A tyrosine, offering both an aromatic ring and a hydrogen-bonding hydroxyl, stood out in the largely helical site on the target, ribonuclease VapC. A 64-residue minibinder met this site with two helices. All structures and binding outcomes described here were computed rather than measured.

Target sequence: MVDTSVLIDPPPEAAMPEEASVAAITLAELVAGVHATRDPNERAARQDRLHRVQATLEALPFDAEAARAYGRVFAAITGAGRKARGKRAIDLLIAATALSVGLPLYTRNIDDFSGLEGVVDIVEVRA

Starting binder sequence: SNEELKDLAENLRDTADIVKEELEPIKAMDKENGGSKSLKTYVSQAKTIYSSLSSFKSEVEAAQ

The predicted pose of the binder on its target:
Amino acid sequence: MVDTSVLIDPPPEAAMPEEASVAAITLAELVAGVHATRDPNERAARQDRLHRVQATLEALPFDAEAARAYGRVFAAITGAGRKARGKRAIDLLIAATALSVGLPLYTRNIDDFSGLEGVVDIVEVRA
Amino acid sequence: SNEELKDLAENLRDTADIVKEELEPIKAMDKENGGSKSLKTYVSQAKTIYSSLSSFKSEVEAAQ
Repeated sequence: MVDTSVLIDPPPEAAMPEEASVAAITLAELVAGVHATRDPNERAARQDRLHRVQATLEALPFDAEAARAYGRVFAAITGAGRKARGKRAIDLLIAATALSVGLPLYTRNIDDFSGLEGVVDIVEVRA
Repeated sequence: SNEELKDLAENLRDTADIVKEELEPIKAMDKENGGSKSLKTYVSQAKTIYSSLSSFKSEVEAAQ
């Protein structure tokens, strides 16, 4: 499963997981991002990216299993002495989705998921 | 413990509220674009995230 940082700045295809997937909350963020810009050229570029993501990646639902996984992610973060509030809550929703389906989480921003190393398989994308 | 469950329930509520706030731009875009089929799908997905978190929050509260 890939996060927003991978979708905005995708690595070469060889560095992508074979069967890439995306969390429901990440799709919601991409849609909100199309609306958030006032620049028509940037809006068009974000719309094109959203369309490509929809066409090529499997969308993973946020169901009851993902919500229970969020509870495990919350316990791990707070047990590591980190805060689970504000913008970090979105990262925890992403991690919970990956945990609920047993998939690695691919990100360019591995520090955003610090404290989850024993709970979710976090893979840093550098390419 | 009851304190850990209380902290989780409060966080679930706050996180559900963040999801609801993220939904507002999507709703506005849906109205602007005449309620397209793809936007309705994203509104439904965001509502499902909100309801799943709220339902789990209720389960956590019931366990206290």

## Round 1: T15V+Y42F+F56E

With T15V+Y42F+F56E, predicted affinity fell sharply, and the starting design remained the running best. Removing the hydroxyls of binder T15 and Y42 erased hydrogen bonds to target Y70 and Q54, respectively. Binder E56 still lay against target A67 and R68, but without an aromatic ring. The cost could not be assigned to any one substitution.

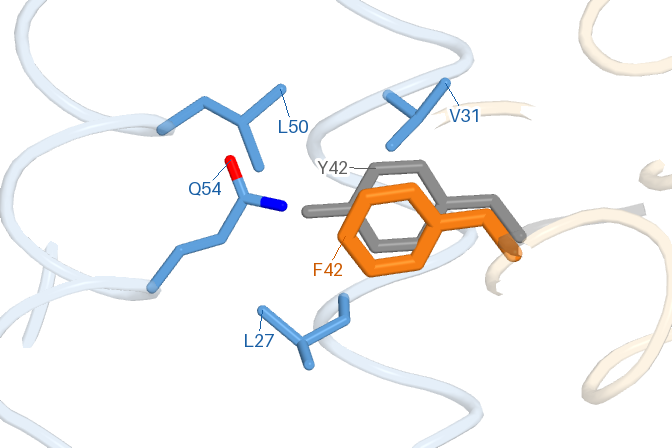
Y42F beside target L27, V31, L50 and Q54, with the old side chain gray, the new one orange and target residues blue. Here and below, any dashes link polar atoms that lie close in one sampled model; the text follows the consensus of the predictions, so the two can differ.

## Round 2: I26N

I26N, in the first helix, made the modelled interaction much weaker and was discarded. Isoleucine had rested on target A28 and V31, whereas asparagine only grazed target A32. A polar amide was probably a poor cover for this nonpolar patch.

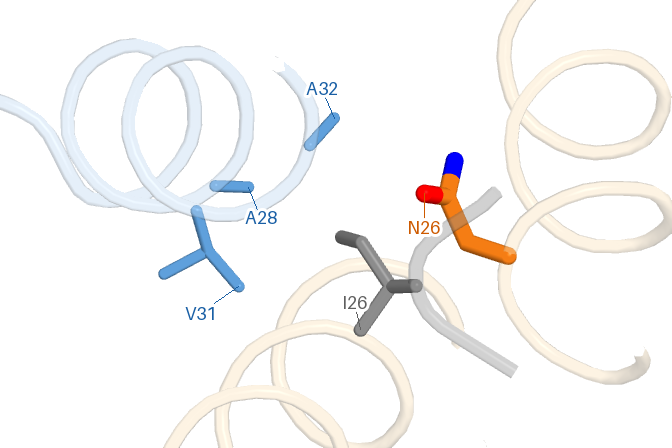
I26N beside target A28, V31 and A32.

## Round 3: T48Q

T48Q, in the second helix, raised predicted affinity and entered the running best. Threonine had scarcely reached target F62, while glutamine settled against it. The longer side chain apparently bridged a gap without adding charge.

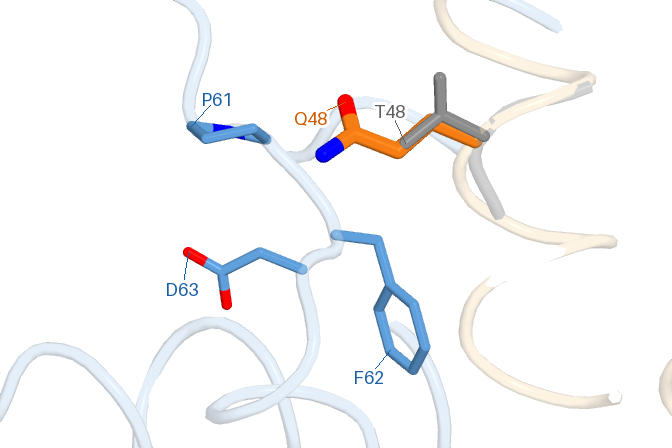
T48Q beside target P61, F62 and D63.

## Round 4: L8F

L8F was expected to hurt binding greatly and was dropped. Binder L8 had fitted against target G71 and F74. The phenylalanine variant could not be placed reliably, so crowding by the larger ring remained only a possible explanation.

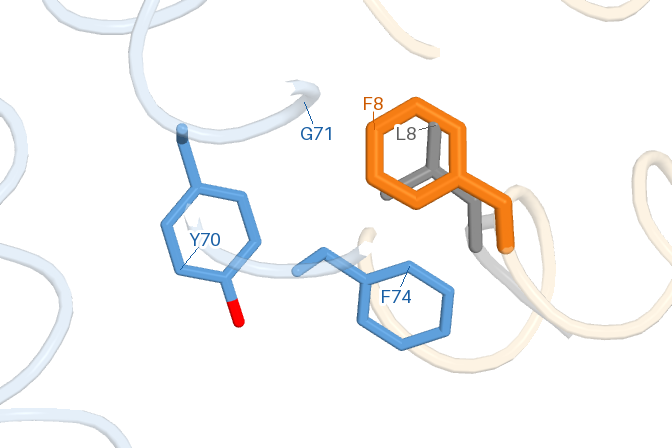
L8F with target Y70, G71 and F74.

## Round 5: N11Y

Predicted affinity fell steeply with N11Y, so asparagine stayed. Binder N11 had hydrogen-bonded to both target Y70 and the backbone of target A84. Tyrosine kept the first bond and still touched target F74, but lost the backbone bond, and binder T15 and I26 also gave up contacts. The compact amide seemed to fit a geometry that the ring could not.

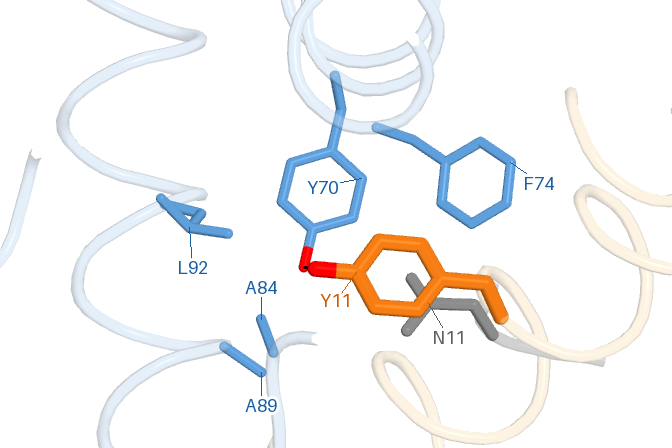
N11Y among target Y70, F74, A84 and A89.

## Round 6: I26N

I26N, now tried in the design carrying Q48, again made the modelled interaction far weaker and was rejected. Position 26 lost its hold on target A28 and V31 as before. New contacts elsewhere, including binder L39 against target H35, evidently did not compensate.

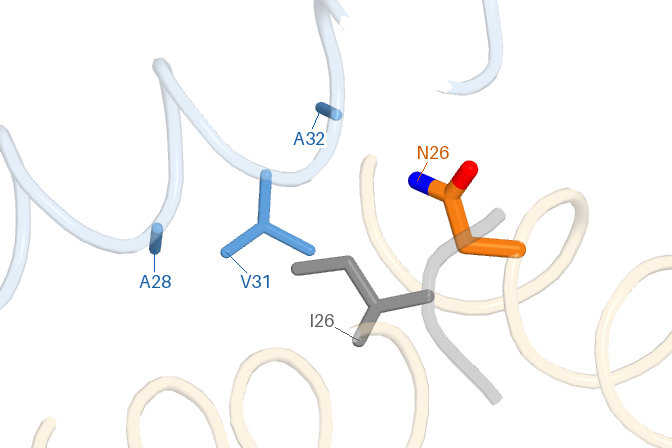
I26N with target A28, V31 and A32.

## Round 7: Q48E

Q48E caused a large fall in predicted affinity, and glutamine was retained. Both side chains lay against target F62, so packing did not explain the difference. Because they are nearly the same shape, the likelier cause was the new negative charge, perhaps repelled by target D63 or costly to shield from water.

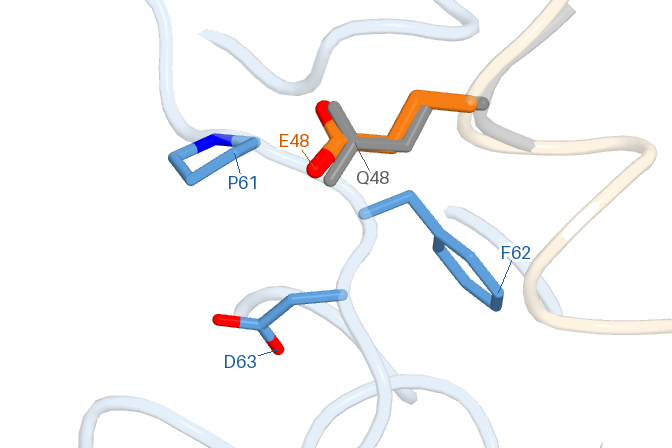
Q48E near target P61, F62 and D63.

## Round 8: L53E

The modelled interaction became much weaker with L53E, which was set aside. Binder L53 had nestled against target F62 and L93, and no dependable arrangement emerged for the glutamate variant. Placing a carboxylate between two hydrophobic side chains was probably too costly.

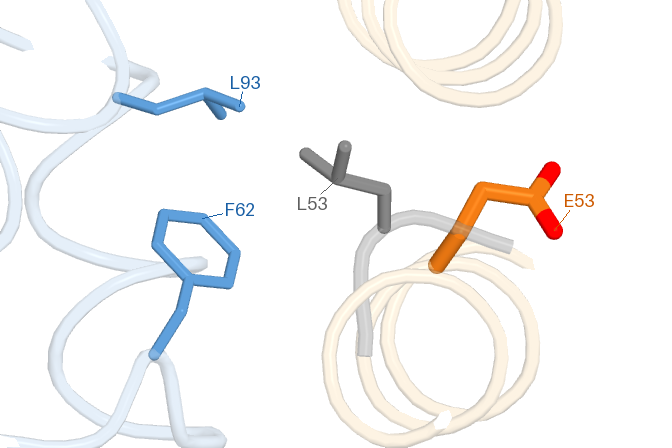
L53E with target F62 and L93.

## Round 9: T15V+Y42F+Q48N

T15V+Y42F+Q48N was expected to hurt binding severely, leaving the running best unchanged. The hydrogen bonds from binder positions 15 and 42 to target Y70 and Q54 vanished again, and the shorter binder N48 hardly reached target F62. The parallel with round 1 cast suspicion on the missing hydroxyls, although neither was removed alone.

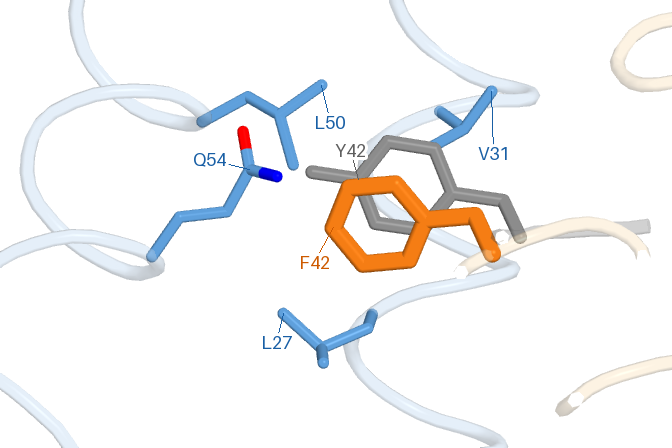
Y42F among target L27, V31, L50 and Q54.

## Round 10: E22L+K37Q+S52A

Predicted affinity rose with E22L+K37Q+S52A, and all three substitutions were carried forward. Binder E22 had sat near the like charge of target E29, whereas leucine lay against target A28, E29 and A32. Position 37 made no lasting contact before or after. Binder A52 stayed against target F62 and D63 but lacked serine's hydrogen bond to the F62 backbone. Relief of repulsion was a plausible source of the gain, though it was not isolated.

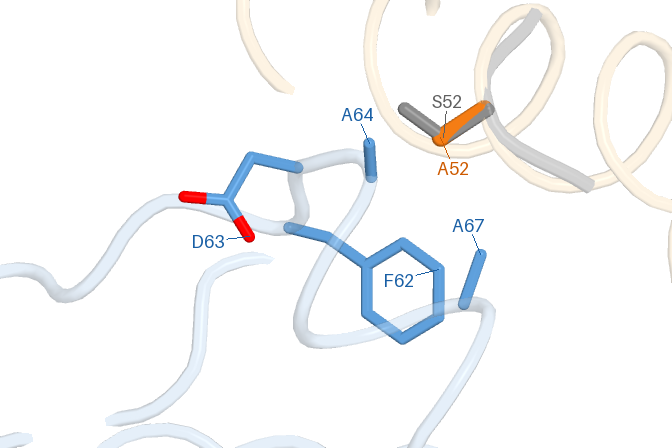
S52A beside target F62, D63, A64 and A67.

## Round 11: L22R

L22R weakened the modelled interaction and was not kept. Arginine formed a salt bridge with target E29, but leucine's packing disappeared. Binder P25 also lost touch with target A32 and H35, and binder M29 with target V34. The charge pair apparently did not repay the looser fit along the helix.

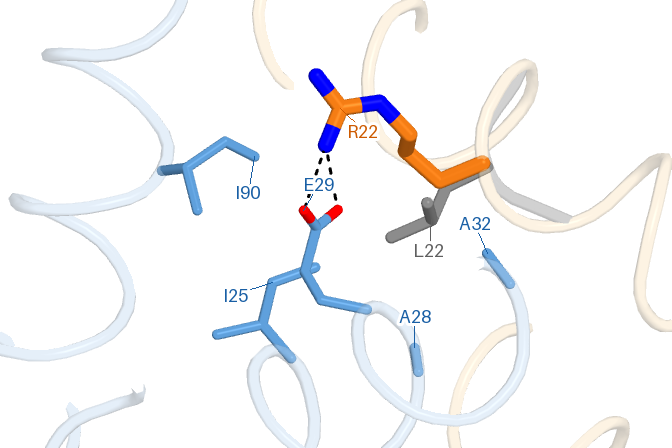
L22R among target I25, A28, E29, A32 and I90.

## Round 12: A52S

The reversion A52S left predicted affinity about the same, so alanine remained. Serine regained its hydrogen bond to the backbone of target F62, while binder Y42 lost its bond to target Q54. Either small residue seemed acceptable, suggesting that the gain in round 10 had come from one or both of the other substitutions.

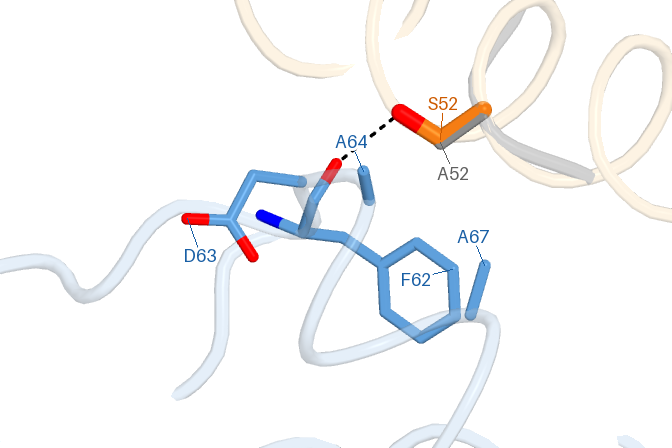
A52S near target F62, D63, A64 and A67.

## Round 13: D7A

D7A was expected neither to help nor to hurt appreciably, and it was not adopted. Aspartate had leaned on target F74, which alanine only brushed. That contact, near the beginning of the first helix, appeared to contribute little.

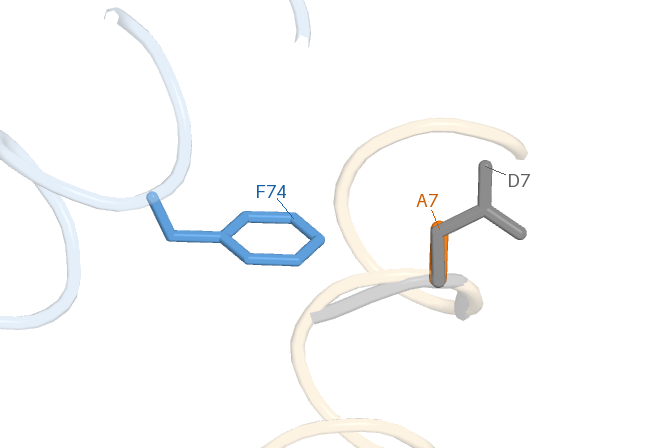
D7A beside target F74.

## Round 14: I26N+L39Y+Y42F

With I26N+L39Y+Y42F, predicted affinity fell, and the running best stood. Binder N26 withdrew from target A28 and V31, and binder F42 lost both the contact with target L50 and the hydrogen bond to target Q54. Binder Y39 merely skimmed target V31 and H35. Earlier rounds made I26N a suspect, but the three effects could not be separated.

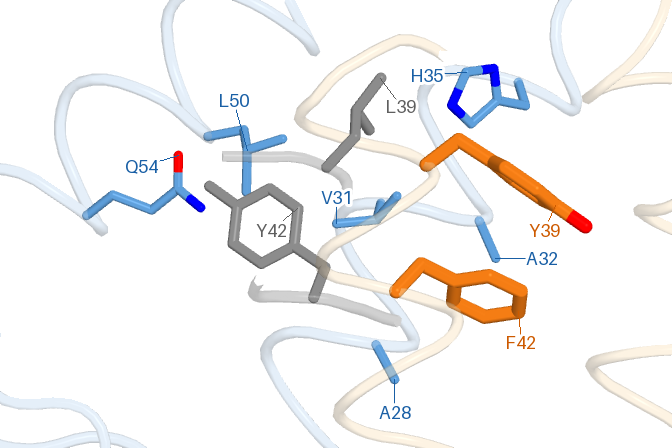
Y42F and L39Y with target A28, V31, H35, L50 and Q54.

## Round 15: L39Y

L39Y alone strengthened the modelled interaction and joined the running best. Leucine had hardly met target V31, whereas tyrosine lay against target V31 and L50 and hydrogen-bonded to target Q47. Binder E32 also gained a salt bridge with target R43, although binder L22 lost its packing. The ring and hydroxyl seemed to suit a nonpolar patch with a polar edge, a benefit that the accompanying substitutions had hidden in round 14.

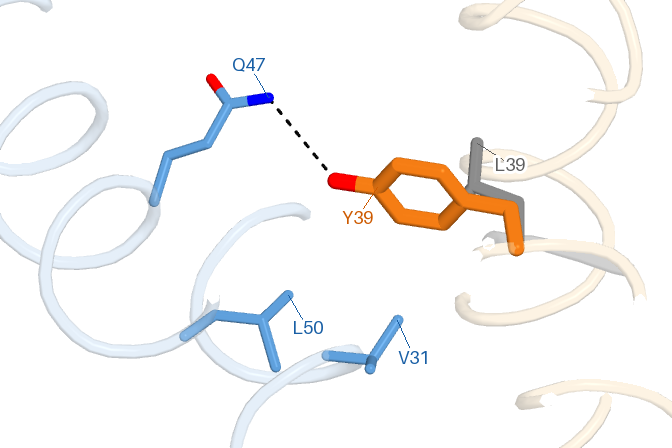
L39Y beside target V31, Q47 and L50.

## Round 16: Y39R

Y39R lowered predicted affinity, so tyrosine was kept. Arginine found no stable partner, giving up the packing against target V31 and L50 and the bond to target Q47. Length and hydrogen-bonding capacity were apparently not enough in a flexible, charged side chain.

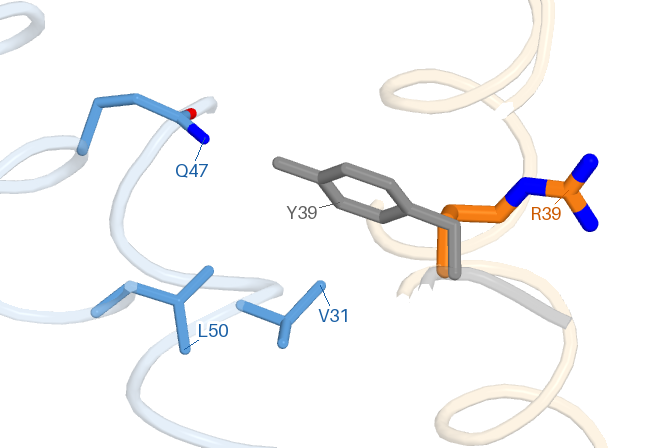
Y39R with target V31, Q47 and L50.

## The design and its site

The best design overall came from round 15 and carried E22L+K37Q+L39Y+T48Q+S52A. Its predicted affinity was far above that of the start, and its interface was modelled with confidence.

Final binder sequence: SNEELKDLAENLRDTADIVKELLEPIKAMDKENGGSQSYKTYVSQAKQIYSALSSFKSEVEAAQ

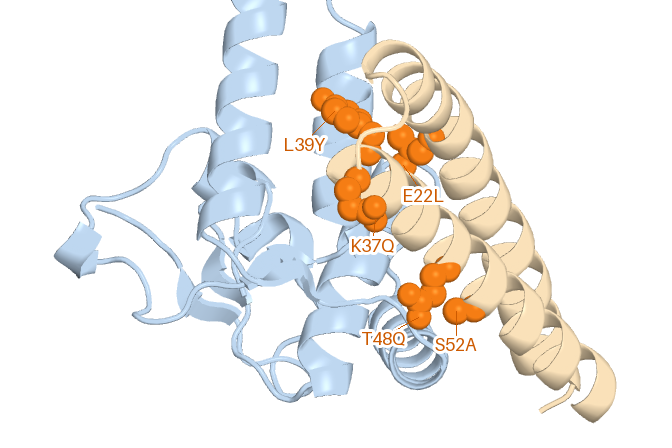
The whole final complex, with the target pale blue, the binder pale orange and side chains that differ from the start as orange spheres.

On the binder's first helix, the predictions favored leucine at position 8 against target G71 and F74, and nonpolar isoleucine at 26 against target A28 and V31. Around target Y70 they favored compact hydrogen-bonding residues: asparagine at 11 and, less certainly, threonine at 15. Near target E29, leucine at 22 fared better than arginine and probably better than glutamate.

On the second helix, they favored tyrosine at 39, and possibly at 42, to cover target V31 and L50 while bonding to target Q47 and Q54. Target F62 was best served by neutral glutamine at 48 and leucine at 53, with either alanine or serine at 52. The predictions argued against aromatic replacements at 8 and 11, asparagine at 26, arginine at 22 or 39, and negative charge at 48 or 53.